User: A phenylalanine on a strand of the DUF3630 family protein from Burkholderiaceae lies under this nanobody's CDR2. How should I read variants aimed at that site?

Target: MKASIETSPTGFRYIAVAMSIDWRQAPERIREILGVIGAEDIVAIAGDDAVSVDVRWWDFTFKNEDFRIVYEAWPDGLSIEPKNASGVSLLPDIEKLMQAA

Starting nanobody: QVQLQESGGGLVQPGGSLRLSCAASGFTFSNYLMNWVRQAPEKGLEWVSAIYSSDDLIYYKDSVKGRFTVSRDNAKNTLYLQMNSLKPEDAAQYYCAKQSSVGIDNFDYRGQGTQVTVSS

Predicted structure:
């Protein structure tokens, strides 16, 4: 699938996933992606305010580091973010797994 | 309801220090990426610093690196900006802003701000 490491305007490194997903498909599509990665300890988290009602998060681990996959319905976006500095170096491993799928 | 309230601004001389605070409520603070942004008169919003939900993934605008330190206390729902070696170009209204993901640069939800003035 099309996935690439990007640097945000504020300097954060993350994986951008080029996939058009609607809100109702998001849980199923995220499960497929996390399966490709071999993600563990998956926890679904919903946004909890009026601005965040169109966002969904799933926390997971990969090689014992904490990550989050984020889906935003508007604008339509899907990304994988390290939750700690120690996970940033694992982004190439995740990118390679996703690109081979 | 989401509330962000900035405080700690004031008037200082060049080379001085200030510590800004942002009290947050109405959302699970620890889940969100937090930012400091600033706006000088007749200018657009300028990003200053970001801190992820943990306190070890931190970024700064190049012009403030080494002078500013962002931090957060998730137990107190509070974001901080320690500003040292202040320069006239740092004078601005400072805002904290919450952000849902690093991939989408949306600073629309912010507090009312706190004024930092630097004058000799």
């Amino acid at each position: 699938m099309k996935a690439s490491i990007e640097t945000s305007p504020t300097g954060f490194r993350y994986i951008a996933v080029a996939m058009s997903i609607d809100w109702r498909q998001a849980p199923e599509r995220i499960r497929e992606i996390l399966g490709v990665i071999g993600a563990e300890d998956i926890v679904a988290i919903a946004g909890d305010d009026a601005v965040s009602v169109d966002v969904r998060w799933w926390d997971f681990t990969f090689k014992n580091e904490d990550f989050r996959i984020v889906y935003e319905a508007w604008p339509d976006g899907l990304s994988i973010e390290p939750k700690n500095a120690s996970g940033v170096s694992l982004l190439p491993d995740i990118e390679k797994l996703m690109q081979a799928a | 309801q989401v509330q962000l309230q900035e405080s700690g601004g004031g008037l200082v001389q060049p080379g001085g220090s200030l510590r800004l605070s942002c009290a947050a409520s109405g959302f699970t603070f620890s889940n969100y990426l937090m930012n400091w942004v600033r706006q000088a008169p007749e200018k657009g919003l300028e990003w200053v610093s970001a801190i992820y939900s943990s306190d070890d993934l931190i970024y700064y605008k190049d012009s403030v690196k080494g002078r500013f330190t962002v931090s957060r206390d998730n137990a107190k729902n509070t974001l901080y900006l320690q500003m040292n070696s202040l320069k006239p170009e740092d004078a601005a209204q400072y805002y904290c802003a919450k952000q849902s993901s690093v991939g989408i640069d949306n600073f629309d939800y912010r507090g009312q701000g706190t004024q930092v003035t630097v004058s000799s």

Expert: Structures and binding changes alike are computed predictions, not measurements. Each variant is compared with the template, the best design so far, and its replacements carry forward only if it does better. Numbering is sequential along each chain, not an antibody scheme, and residues are the nanobody's unless assigned to the target.

User: What do F27→E in CDR1 and S54→T in CDR2 do?

Expert: Together they are predicted to be neutral. Position 27 loses its contact with target D49. Threonine keeps serine's hydrogen bond to the backbone of target K83 but drops the one to target N84.

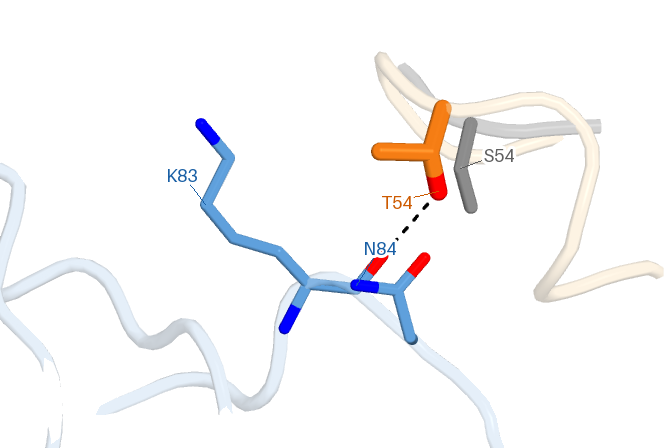
S54→T near target K83 and N84, with the old side chain gray, the new one orange and target residues blue. Here and below, any dashes link polar atoms that lie close in one sampled model; the text follows the consensus of the predictions, so the two can differ.

User: What about G103→D in CDR3?

Expert: It is also predicted to be neutral. Glycine only grazes target Y14 and E81. Aspartate rests against that tyrosine but brings its negative charge near the glutamate, so the effects may cancel.

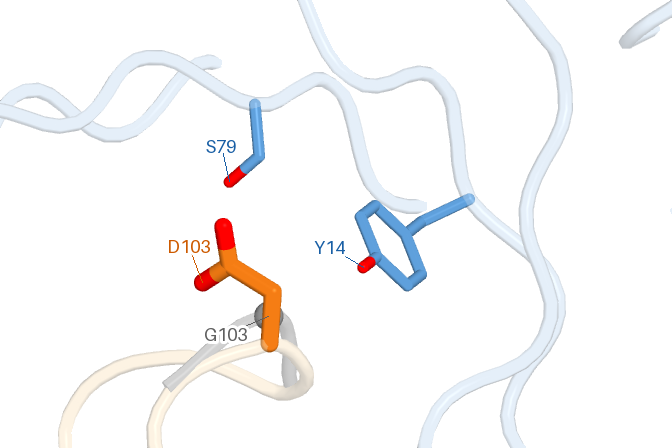
G103→D beside target Y14 and S79.

User: And G103→R?

Expert: This is predicted to improve binding, and it enters the template. Arginine lies against target Y14 and G77, forms a salt bridge with target E72 and hydrogen-bonds to the backbone of target P75. A long, positive side chain appears to suit this acidic patch.

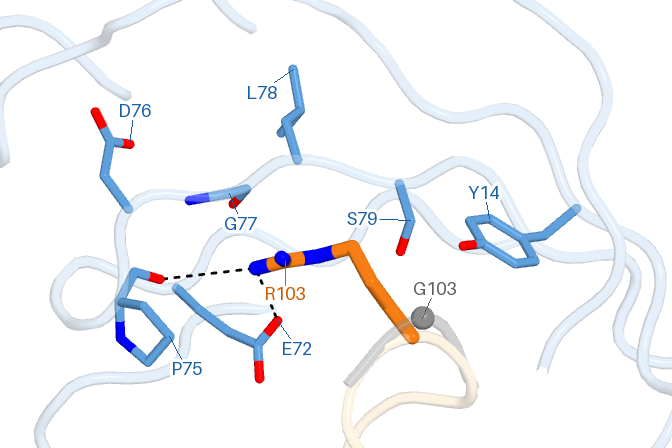
G103→R among target Y14, E72, P75 and G77.

User: How do K98→H and S101→V in CDR3 fare?

Expert: The pair is predicted to be strongly deleterious. In the template, K98 makes a salt bridge with target D49, while S101 touches target V70 and hydrogen-bonds to target E81. Losing those polar links may matter, but the variant cannot be placed reliably, and neither replacement can be singled out.

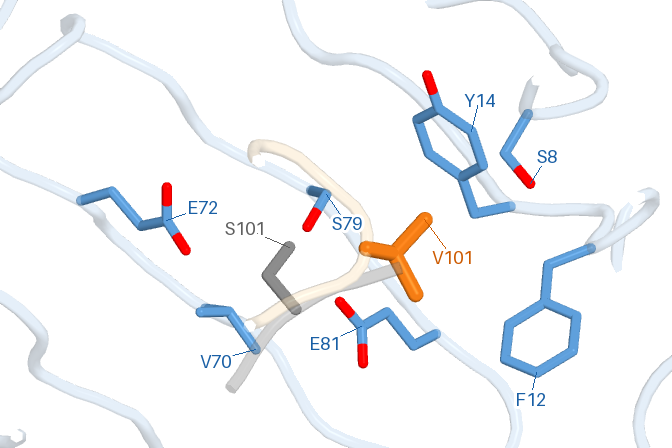
S101→V with target V70, E72 and E81.

User: What if S101→R is the only change?

Expert: The predicted effect is neutral. Arginine trades serine's contacts for a salt bridge with target E72, already R103's partner. Meanwhile R103 loses its hold on target P75 and G77, which may offset the gain.

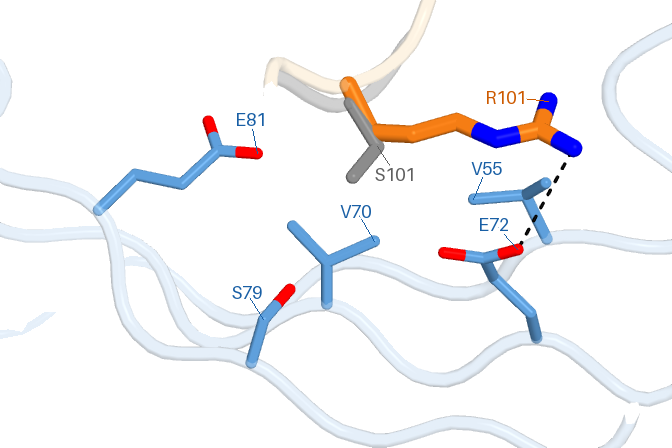
S101→R near target V70, E72 and E81.

User: What about Y32→F in CDR1 with Y52→W in CDR2?

Expert: They are predicted to impair binding. Lacking a hydroxyl, F32 still meets target W57 but loses hydrogen bonds to target D48, D49 and S52. W52 stays against target K83 but leaves target F12 and E81 for target R68. Either change could be responsible.

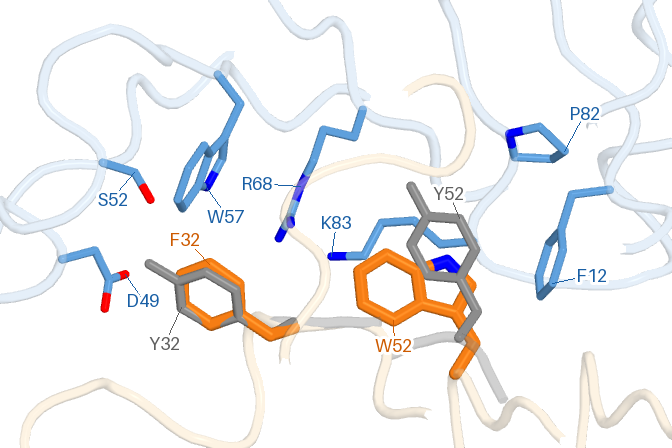
Y52→W and Y32→F with target F12, D49, W57, R68 and K83.

User: And Y32→V with D105→P in CDR3?

Expert: This variant is predicted to be strongly beneficial, and both replacements join the template. Valine gives up tyrosine's hydrogen bonds and only brushes target D48 and W57. Proline keeps aspartate's contact with target P9 and adds target T10, and S101 gains a hydrogen bond to target E72. Proline may steady CDR3 against that target loop, but the contacts hardly explain so large a gain, and neither replacement is tested alone.

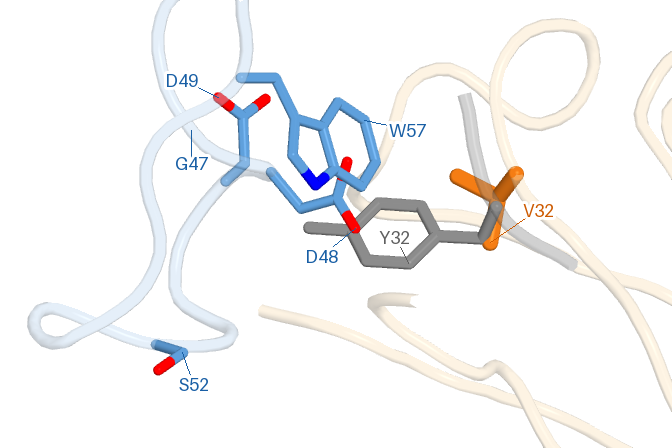
Y32→V near target D48, D49, S52 and W57.

User: What does Y52→D do?

Expert: It is predicted to impair binding severely. Tyrosine lies against target F12, E81 and K83, hydrogen-bonding to the glutamate. Aspartate exchanges all this for a salt bridge with target R68, and the backbone bonds from N31 to target R68 and S100 to target W57 disappear. It is probably too short to fill the space.

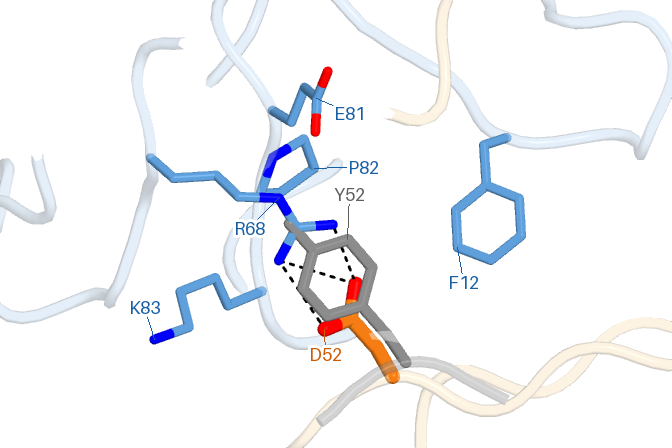
Y52→D among target F12, R68, E81 and K83.

User: How about D56→Y in CDR2?

Expert: It is predicted to be strongly deleterious. Aspartate touches target N84 and hydrogen-bonds to the backbone of target A85, at the start of a helix. Tyrosine spreads across target F12, K83, N84 and A85 without that bond, and L57 loses contact with the last two. The ring may crowd out its neighbor.

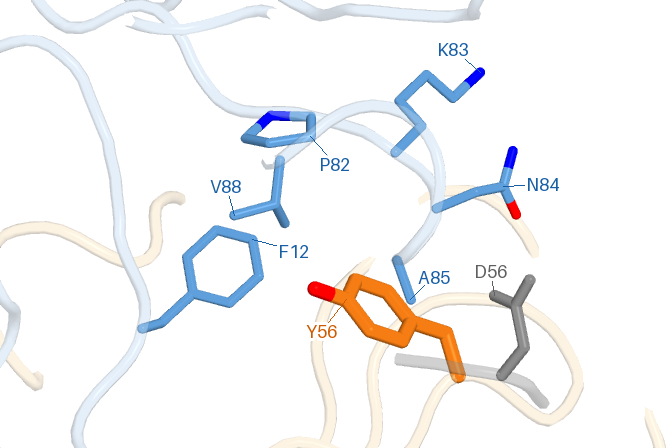
D56→Y with target F12, K83, N84 and A85.

User: And S54→P?

Expert: This one is predicted to be neutral. Serine's hydrogen bond to the backbone of target K83 goes, and proline finds no lasting contact, suggesting that the bond is dispensable.

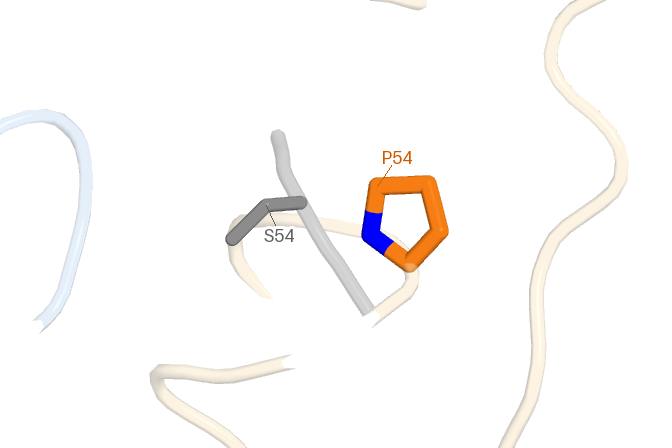
S54→P, with the old binder laid onto the new pose and no target residue near enough to draw.

User: What happens with S101→I and R103→I together?

Expert: They are predicted to impair binding greatly. I101 meets target V55 and V70, and I103 meets target Y14 and S79, but the hydrogen bond and salt bridge to target E72 are gone, as is the bond to target P75. Nonpolar contact seems a poor substitute around that carboxylate, though each replacement's share is unknown.

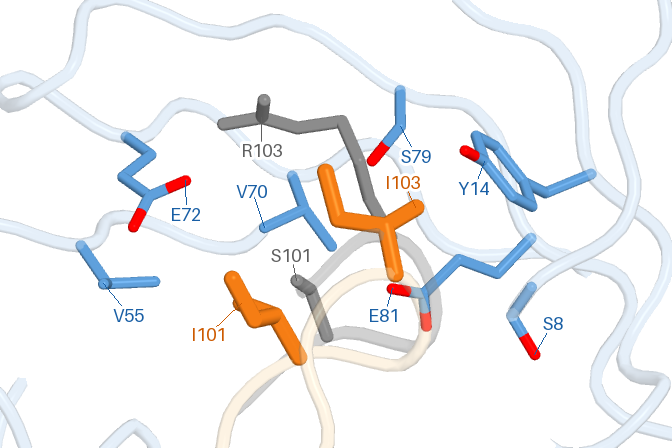
R103→I and S101→I with target Y14, V55, V70, E72 and S79.

User: What about S53→E in CDR2?

Expert: The prediction is neutral. Serine scarcely reaches target K83, whereas glutamate forms salt bridges with target R68 and K83. It also approaches target D59, whose like charge may cancel the benefit.

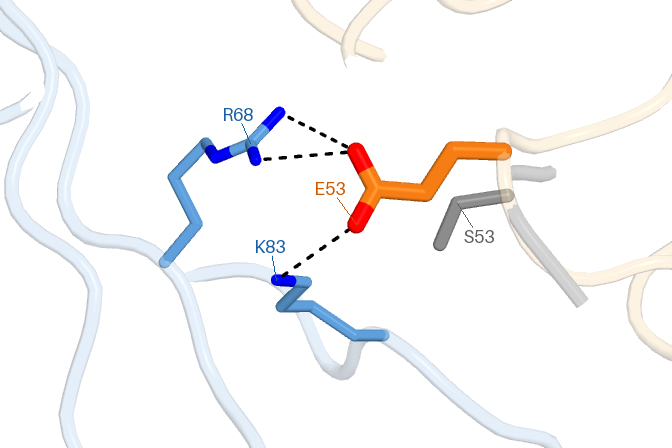
S53→E beside target R68 and K83.

User: And Y52→R with Y59→F, both in CDR2?

Expert: The combination is predicted to be neutral. Arginine preserves tyrosine's contacts with target F12, E81 and K83 and pairs with the glutamate's charge, though it sits near the positive target R68. F59 covers target G11 and F12 as tyrosine does.

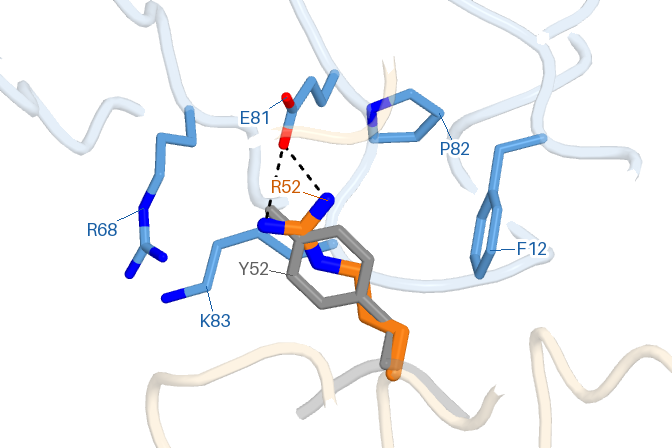
Y52→R among target F12, R68, E81 and K83.

User: How does S53→L fare?

Expert: It is predicted to be beneficial and becomes part of the template. Like serine, leucine only skims target K83, and it reaches target R68 just as faintly, so its own contacts do not explain the gain. The effect may be indirect, since F27 now meets target D49 and N31 meets target W57.

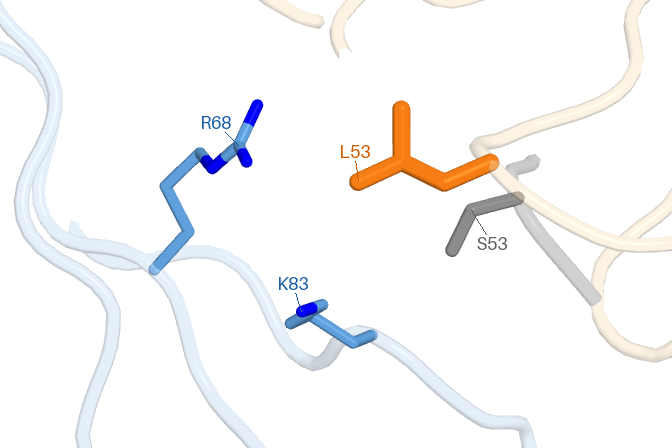
S53→L beside target R68 and K83.

User: What does Y52→F do?

Expert: It is predicted to be neutral. The hydrogen bond to target E81 is lost, but the ring stays against target F12, E81 and K83 and adds target R68. Filling this space appears to matter more than the hydroxyl.

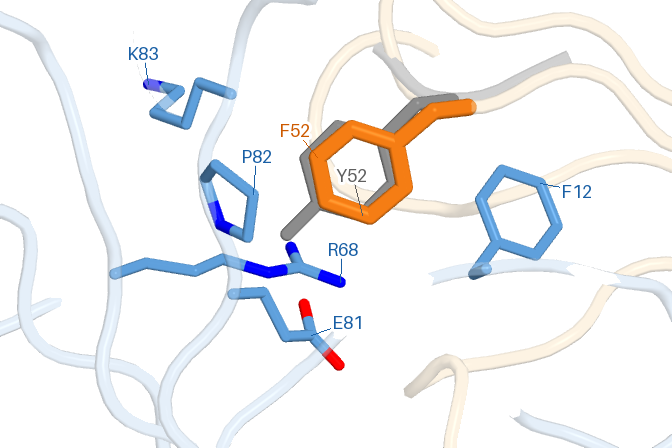
Y52→F among target F12, R68, E81 and K83.

User: What about S100→E in CDR3?

Expert: Predicted binding is essentially unchanged. Glutamate keeps the contact with target V55 and adds some packing against target W57. The hydrogen bond to that tryptophan comes from the nanobody's backbone and survives, which may explain the tolerance.

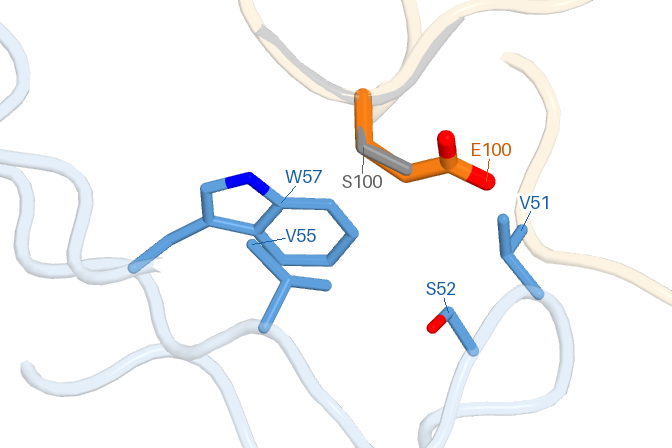
S100→E near target V55 and W57.

User: And K98→R?

Expert: This too is predicted to be neutral. In this template lysine rests against target V51. Arginine does likewise and adds a hydrogen bond to the backbone of target A50, with no evident advantage.

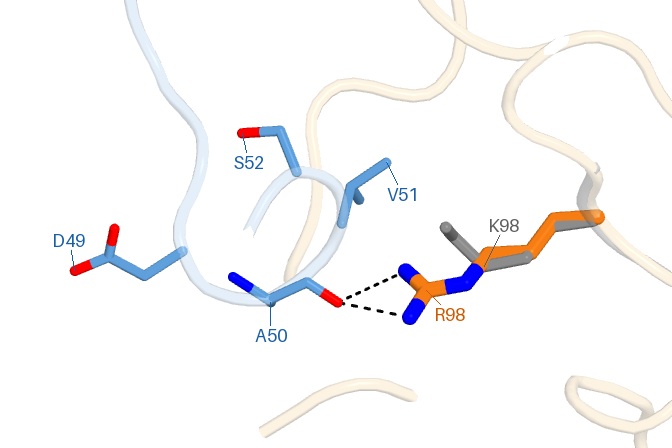
K98→R near target D49, A50 and V51.

User: How about V102→P in CDR3?

Expert: It is predicted to be highly deleterious. Both side chains nestle against target F12, Y14 and E81, but proline has no amide hydrogen and loses valine's backbone bond to the glutamate. The disturbance seems to spread, as S100 loses its bond to target W57 and S101 shifts from target V70 and E72 to target E81.

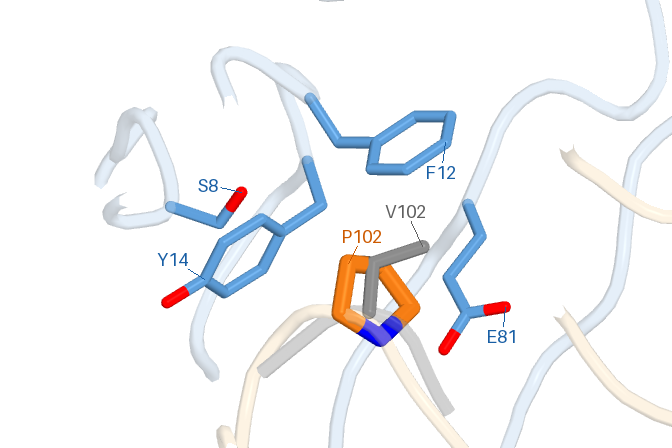
V102→P among target F12, Y14 and E81.

User: What does D56→S do?

Expert: It is predicted to be neutral. Serine stays against target N84 and hydrogen-bonds to it in place of the backbone of target A85. Given the tyrosine result, small size and polarity probably count for more here than charge.

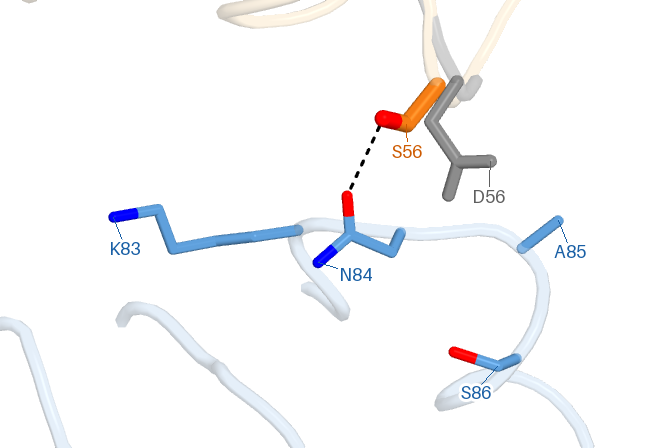
D56→S beside target N84 and A85.

User: Which design comes out best overall?

Expert: The one carrying Y32→V, S53→L, G103→R and D105→P. It is predicted to bind far better than the start, with a confidently modelled interface.

Its sequence: QVQLQESGGGLVQPGGSLRLSCAASGFTFSNVLMNWVRQAPEKGLEWVSAIYLSDDLIYYKDSVKGRFTVSRDNAKNTLYLQMNSLKPEDAAQYYCAKQSSVRIPNFDYRGQGTQVTVSS

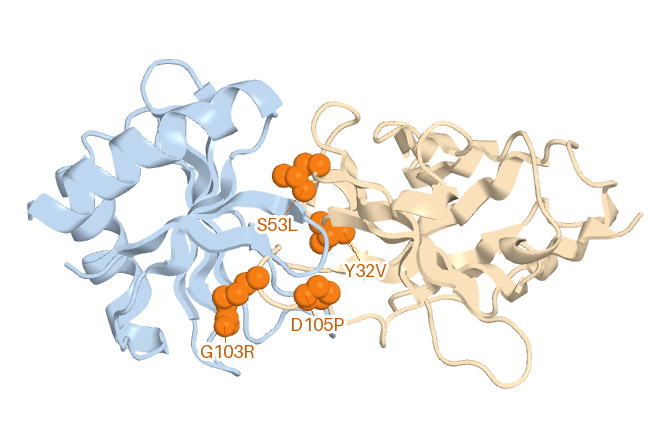
The whole final complex, with the target pale blue, the nanobody pale orange and side chains that differ from the start as orange spheres.

User: What does this target want from a binder?

Expert: The predictions favor close packing around target F12 and Y14, with polar partners for target E72 and E81. In CDR3, that means a valine at 102 whose backbone can donate a hydrogen bond, arginine at 103, and a polar residue such as serine at 101. In CDR2, they favor tyrosine or phenylalanine at 52, with arginine apparently tolerated, leucine at 53, and a small polar side chain at 56. Valine at 32 and proline at 105 are favored as a pair, while 54 and 100 accept the replacements tried.

They disfavor aspartate at 52, tyrosine at 56 and proline at 102, along with the combinations of isoleucines at 101 and 103, H98 with V101, and F32 with W52. An added salt bridge alone is no assurance of better predicted binding, especially where it costs packing or brings like charges together.